# Nanobody mutations against a Rhizobium HotDog ACOT-type domain-containing protein

Target sequence: MECSDIPTGATNCLFAEMIFPEQANHYGTLYGAKGLEMMGRAAFVAASRFARQPVVMAATDSVRFRKPVPIGSLLEFTAVVTRCGHASMTVLVEATMENLTSGRRHQAMTGRFEMVAVNEHGRPAPLQNNCHVEILEETHS

Starting nanobody (VHH): QVQLQESGGGLVQAGGSLRLSCAVSGISGDPPPTYWYRQAPGKQRELVAIILTNGETEYADSAKGRFTISRDNTKNTVYLQMDNLKPEDTAVYYCNAPYRGQNYWGQGTQVTVSS

This is the structural model for those sequences.
């Protein structure tokens, strides 16, 4: 599972995963809990990149499963930090399914995740970036 | 093939309004989530507004109540309506959309709000 590299200051996490039979229920569609796990990983990566500190997941505010995701679909996850506080970050995650033969794409799931920066003892720690990240421009040739 | 093109920036007096457009080409199926960011001189790029694939929206605190993001799917265009503009809204505004494993950015459009 890989997220594409995002420039400093951009907090999107973008990765894709194909859905295999062992991830699916009897009807051939992705287990909801597996989808949630994948969204949580996207949120973790987005928050980690934003903070550049250890983070943990504190809560989910909402998770919605919009469409069943069949075996053989490609799921693409996007995650972005939408809000931050003293130690906390809200990450919005959207999963889009793609039918690989037709190229059609549909929103499959959404979720909102509360992530918290932590110290070496696992307690909340202030965000060192003060809700700011530096954006590196692509090089000019 | 995916291209994003911002337009609609310019000079406006404080209290005025502008509507930014982000024309999206090279996509098929449901529209991708689309984000507006801005970057003021000497500051870091910050998120302003989000419109998800299903049309749900989210706003930064600085934008709530003054800015509205919307989408016209017939034109594949995302708009940012900016009302009651303030000098601190002066920035280059960028649209961004992830699509098929890649992040695409427009070139930006300048918004300048004079007092």
């Amino acid at each position: 599972m890989e997220c594409s590299d995002i420039p400093t200051g951009a907090t999107n996490c973008l990765f894709a995963e194909m859905i295999f039979p062992e991830q699916a229920n009897h009807y051939g569609t992705l287990y909801g809990a597996k989808g949630l796990e994948m969204m949580g990983r996207a949120a973790f990566v987005a928050a980690s990149r934003f903070a550049r500190q250890p983070v943990v997941m504190a809560a989910t505010d909402s998770v919605r499963f919009r469409k069943p995701v069949p075996i053989g679909s490609l799921l693409e996850f996007t995650a972005v930090v939408t809000r931050c506080g003293h130690a906390s970050m809200t990450v919005l995650v959207e999963a889009t399914m793609e039918n690989l033969t037709s190229g059609r794409r549909h929103q499959a799931m959404t979720g909102r995740f509360e992530m918290v920066a932590v110290n070496e003892h696992g307690r909340p720690a202030p965000l060192q970036n003060n809700c700011h990240v530096e954006i590196l421009e692509e090089t000019h040739s | 093939q995916v291209q994003l093109q911002e337009s609609g920036g310019g000079l406006v007096q404080a209290g005025g309004s502008l509507r930014l457009s982000c024309a999206v080409s090279g996509i098929s199926g449901d529209p991708p989530p689309t984000y507006w960011y801005r970057q003021a001189p000497g500051k870091q790029r910050e998120l302003v507004a989000i419109i998800l694939t299903n049309g749900e929206t989210e706003y930064a605190d600085s934008a709530k109540g003054r800015f509205t993001i919307s989408r016209d799917n017939t034109k594949n265009t995302v708009y940012l309506q900016m009302d009651n503009l303030k000098p601190e809204d002066t920035a280059v505004y960028y649209c961004n959309a992830p699509y098929r494993g890649q992040n695409y950015w427009g070139q930006g459009t300048q918004v300048t709000v004079s007092s």

The site lies mostly on the target's β-strands, where nonpolar L14, F15, A16, V80 and L92 sit among polar and charged residues such as E76, E94, E98, R105 and Q107. Neighboring loops add G9, A10 and R66. Numbering is sequential along each chain and follows no antibody scheme.

All structures and binding outcomes here are computed predictions, with no affinity measurements behind them.

## D30N + G101L

The D30N + G101L variant was a keeper, predicted to bind better than the start. In CDR1, D30 had rested against target R105, whereas N30 hydrogen-bonded to its backbone. In CDR3, G101 had offered only a backbone hydrogen bond to target E76, while L101 lay against target L14, F15, A16 and E76, plausibly burying nonpolar surface.

The nanobody shifted, bringing its Y37 and W105 onto target A10 and breaking the hydrogen bond from its N96 to target N12. This comparison alone could not divide the credit between the mutations.

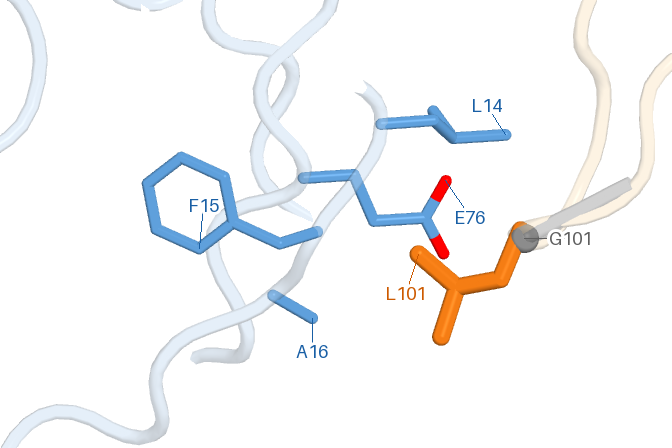
G101L beside target L14, F15, A16 and E76, with the old residue gray, the new one orange and the target's residues blue. Each close-up shows one of several predicted models, with close polar atoms joined by dashes; the text counts only contacts that most of the models share.

## P98H

The modeled complex suggested that P98H loosened binding relative to the running best. CDR3's P98 sat on target L14 and T78. Histidine kept both contacts and added a hydrogen bond to target N12, but binder Y37 left target A10. The larger ring may have fitted less well than compact proline, which also restrains the loop.

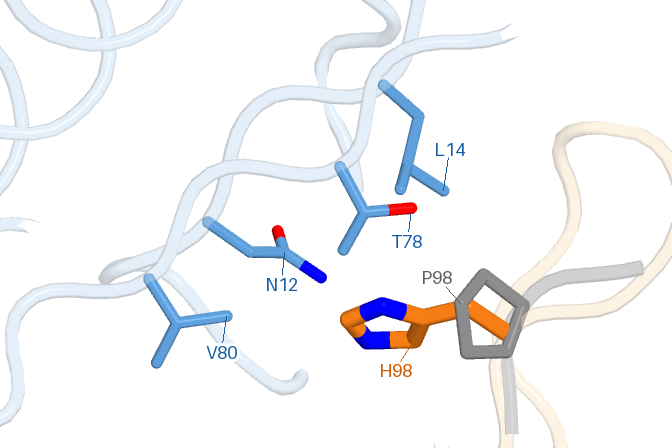
P98H with target N12, L14, T78 and V80.

## L101G

The L101G variant was predicted to bind worse than the running best. Restoring glycine gave up the packing around target L14, F15 and A16. The pose moved and the original hydrogen bonds to target E76 and N12 returned, apparently without compensating. Because N30 stayed in place, this isolated a benefit from L101, which was retained.

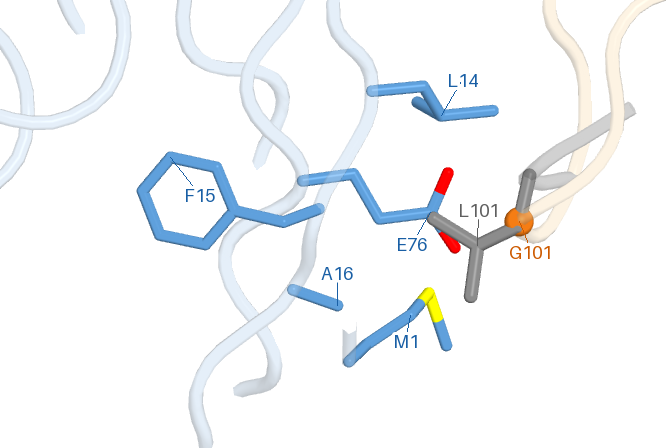
L101G with target M1, L14, F15, A16 and E76.

## L52G + R100K

With L52G + R100K, the binder was predicted to perform like the running best, and neither mutation was kept. CDR2's L52 had covered target L92 and E94, while glycine only grazed E94. In CDR3, K100 traded arginine's salt bridge with target E98 and its contact with like-charged R105 for a backbone hydrogen bond to target E76. Binder E56 gained a hydrogen bond to target Q107 but approached the negative E94. Gains and losses may have canceled.

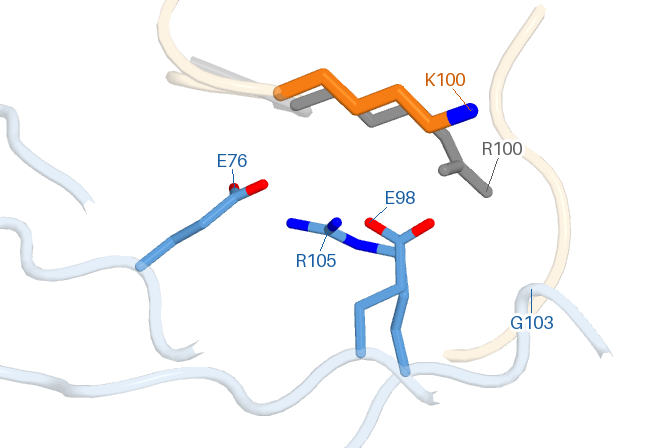
R100K with target E76, E98, G103 and R105.

## Y99G

The Y99G variant was dropped, with a large predicted loss of binding. CDR3's Y99 only brushed target R105, and glycine only brushed target L14, so direct contacts explained little. The pose changed, however, and binder P33, I50 and L101 lost their packing on target E94, L92 and F15, respectively. Tyrosine may have supported a loop shape that flexible glycine could not hold.

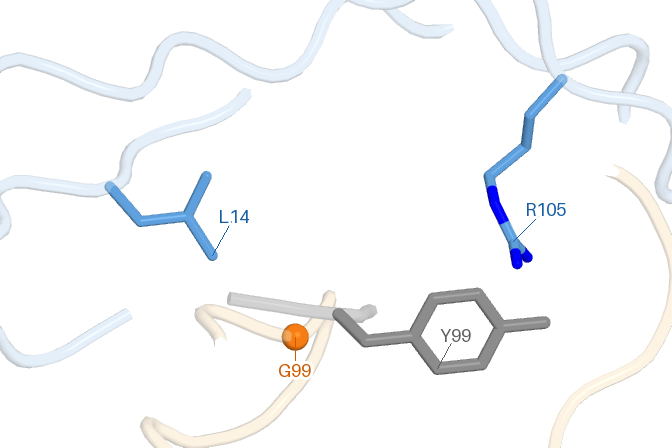
Y99G with target L14 and R105.

## T53D + N96I

Modeling suggested that T53D + N96I weakened binding compared with the running best. CDR2's T53 had hydrogen-bonded to target E94 through both backbone and side chain, and leaned on Q107. Aspartate bonded to Q107 but lost the E94 bonds and set one negative charge beside another. In CDR3, N96 had scarcely reached target N12, and isoleucine found no stable partner. Charge repulsion was a plausible cause, though the mutations were not tested separately.

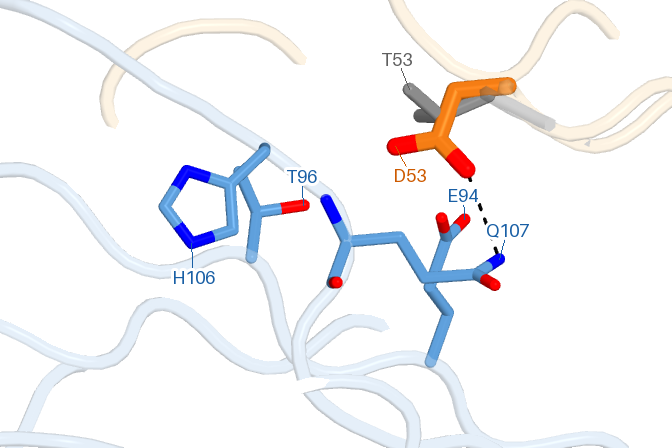
T53D with target E94, T96, H106 and Q107.

## P33S

The P33S variant was predicted to bind better and became the running best. In CDR1, proline could only rest against target E94, while serine donated a hydrogen bond to it. Giving that acidic residue a small polar partner probably helped. Binder T53 also gained a hydrogen bond to target Q107, although binder W105 left target A10.

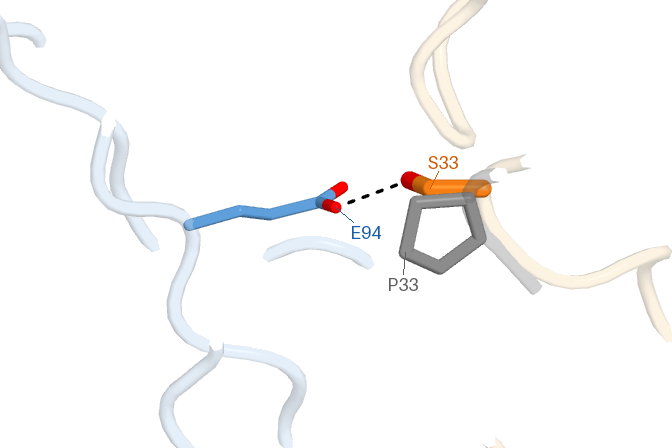
P33S with target E94.

## Q102R

With Q102R, predicted binding matched the running best, so Q102 stayed. This CDR3 glutamine made only glancing contact with target L14. Arginine skimmed target L14 and E2 without forming a salt bridge, and binder Q44 lost contact with target V133. The position seemed too peripheral for added charge to matter.

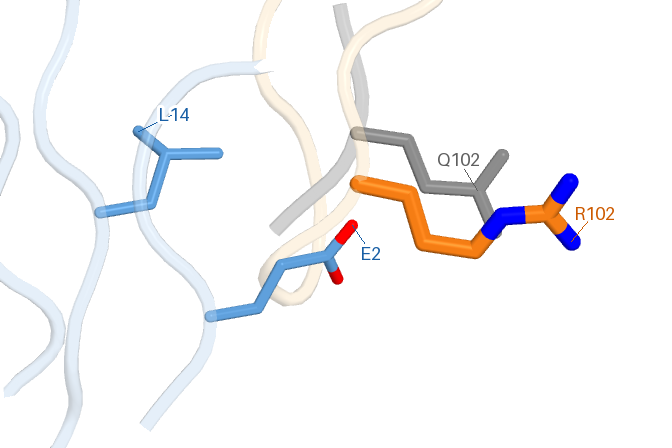
Q102R with target E2 and L14.

## T53I

The T53I variant was carried forward, with better predicted binding than the running best. Isoleucine gave up threonine's side-chain hydrogen bonds to target E94 and Q107, but kept the backbone bond to E94 and packed against target R105 and Q107. Long polar side chains have hydrocarbon stems, which may have suited a nonpolar neighbor.

As the pose adjusted, binder N30 settled against target R105 and binder W105 returned to A10. Binder E58 left target T82, and binder K64 moved away from the like charge of target R83, so the gain may not have been purely local.

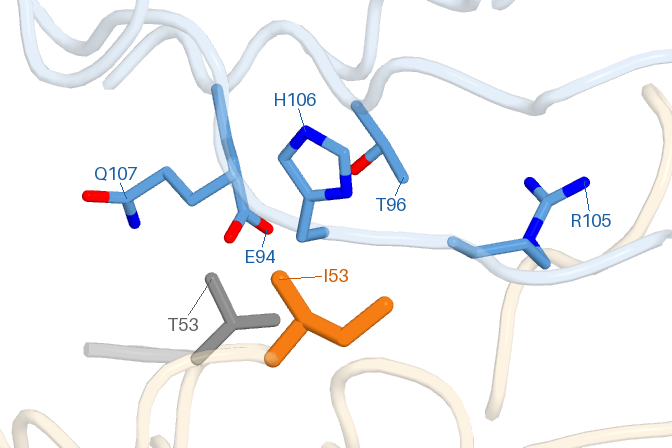
T53I with target E94, T96, R105, H106 and Q107.

## Y35L

The model suggested that Y35L left binding about level with the running best, and Y35 was retained. At this CDR1 position, both residues covered target V80, so an aromatic ring appeared unnecessary. A shift in pose brought binder I53 against target E94 and binder E58 against T82, but lifted binder W105 off A10 and returned binder K64 toward R83.

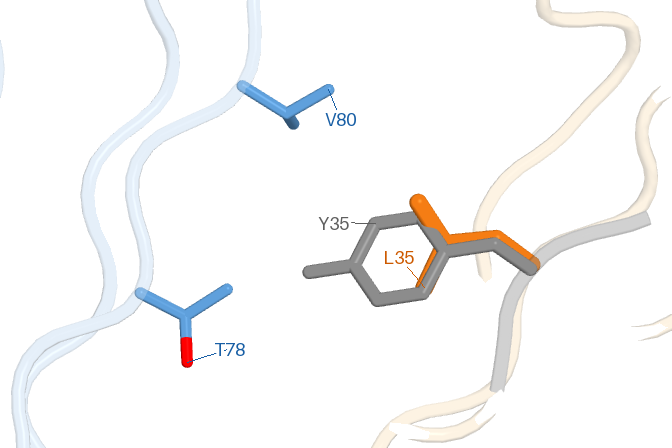
Y35L with target T78 and V80.

## R100K

The R100K variant was expected to bind about as well as the running best and was not adopted. Arginine formed a salt bridge with target E98 while lying near the positive R105. Lysine made only faint contact with target E76, E98 and R105, and the repositioned binder laid its R45 on target T8. The salt bridge appeared dispensable, perhaps because nearby repulsion offset it.

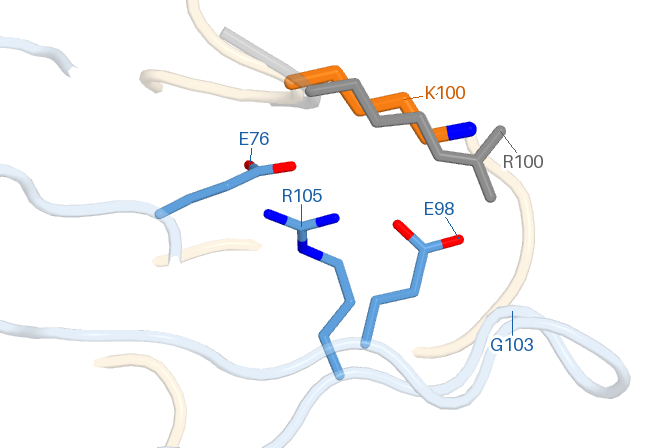
R100K with target E76, E98, G103 and R105.

## L52V

With L52V, the binder underperformed the running best in the prediction, so L52 stayed. Both side chains lay against target E94, although the pose moved. The contacts did not explain the loss. Nor was smaller size a sufficient reason, since glycine had been tolerated here alongside R100K in an earlier background.

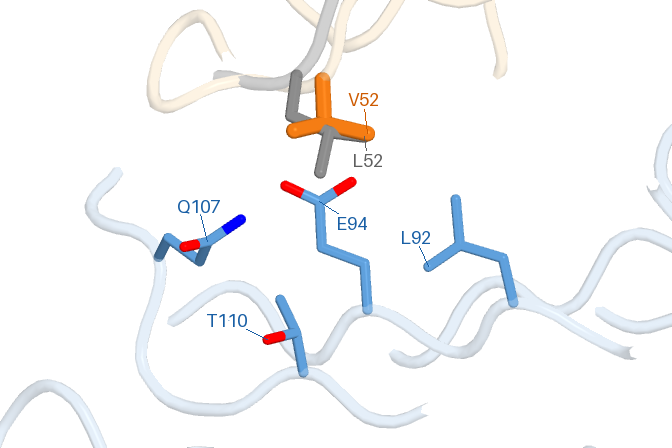
L52V with target L92, E94, Q107 and T110.

## R100D

The R100D variant brought no predicted gain or loss against the running best and was set aside. Reversing the charge swapped partners: aspartate formed a salt bridge with target R105 but lay near the negative E76 and E98. Binder I53 reached target T96 and binder Y99 hydrogen-bonded to R105, while binder Y37 and W105 left target A10. This mixed-charge patch seemed to offer either sign both attraction and repulsion.

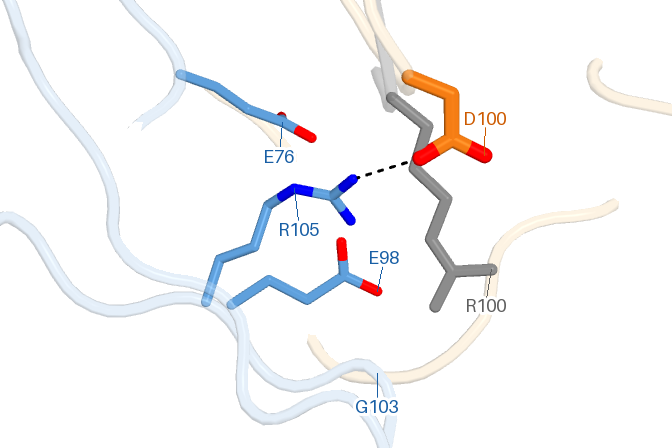
R100D with target E76, E98, G103 and R105.

## E56D

The modeled complex suggested that E56D did not change binding, and the running best kept E56. Both acids at this CDR2 position formed a salt bridge with target R66, whose flexible side chain presumably accommodated the shorter reach.

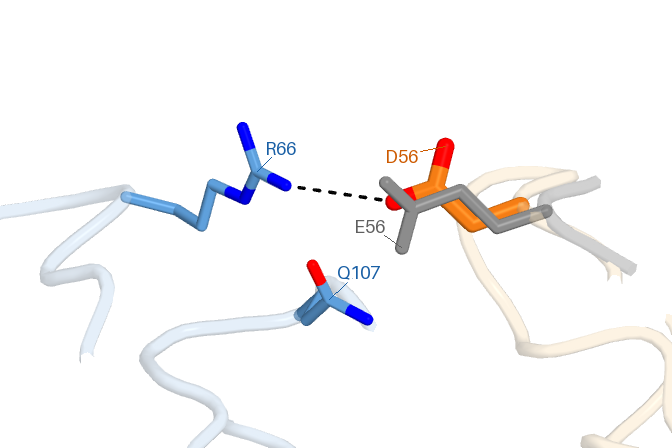
E56D with target R66 and Q107.

## P98L

The P98L variant was predicted to bind worse than the running best and was discarded. Leucine preserved the contacts with target L14 and T78 and added T11. As with histidine, extra contact brought no benefit, pointing to proline's compact shape or backbone restraint as the likely advantage.

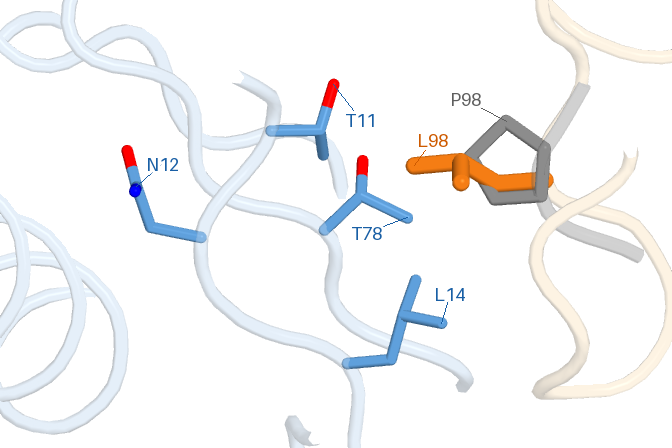
P98L with target T11, N12, L14 and T78.

## Final design

The best design overall carried D30N + P33S + T53I + G101L. It was predicted to bind far better than the start, with a confidently modeled interface.

Final sequence: QVQLQESGGGLVQAGGSLRLSCAVSGISGNPPSTYWYRQAPGKQRELVAIILINGETEYADSAKGRFTISRDNTKNTVYLQMDNLKPEDTAVYYCNAPYRLQNYWGQGTQVTVSS

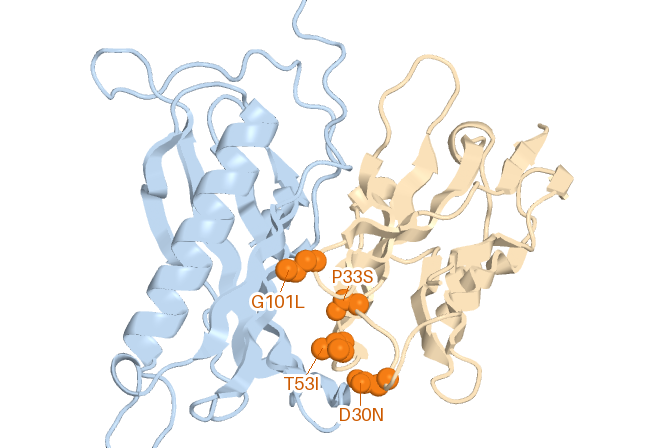
The final complex, with the target pale blue, the binder pale orange and side chains that differ from the start as orange spheres.

## What this target wants from a binder

The predictions favor leucine at binder position 101 over target L14, F15 and A16, with P98 and Y99 preserved in CDR3. Around target E94, they favor a small hydrogen-bond donor at 33, leucine over valine at 52, and isoleucine at 53, bonded to E94 through its backbone and packed on target R105 and Q107. N30 also engaged target R105, but its own benefit was never isolated.

Supporting contacts came from tyrosine or leucine at 35 on target V80, either acid at 56 opposite target R66, and binder E58 opposite target R112. Positions 100 and 102 were indifferent to the substitutions tried. The predictions argue most strongly against glycine at 99, and also against glycine at 101, bulkier replacements for P98 and, less certainly, an acid at 53.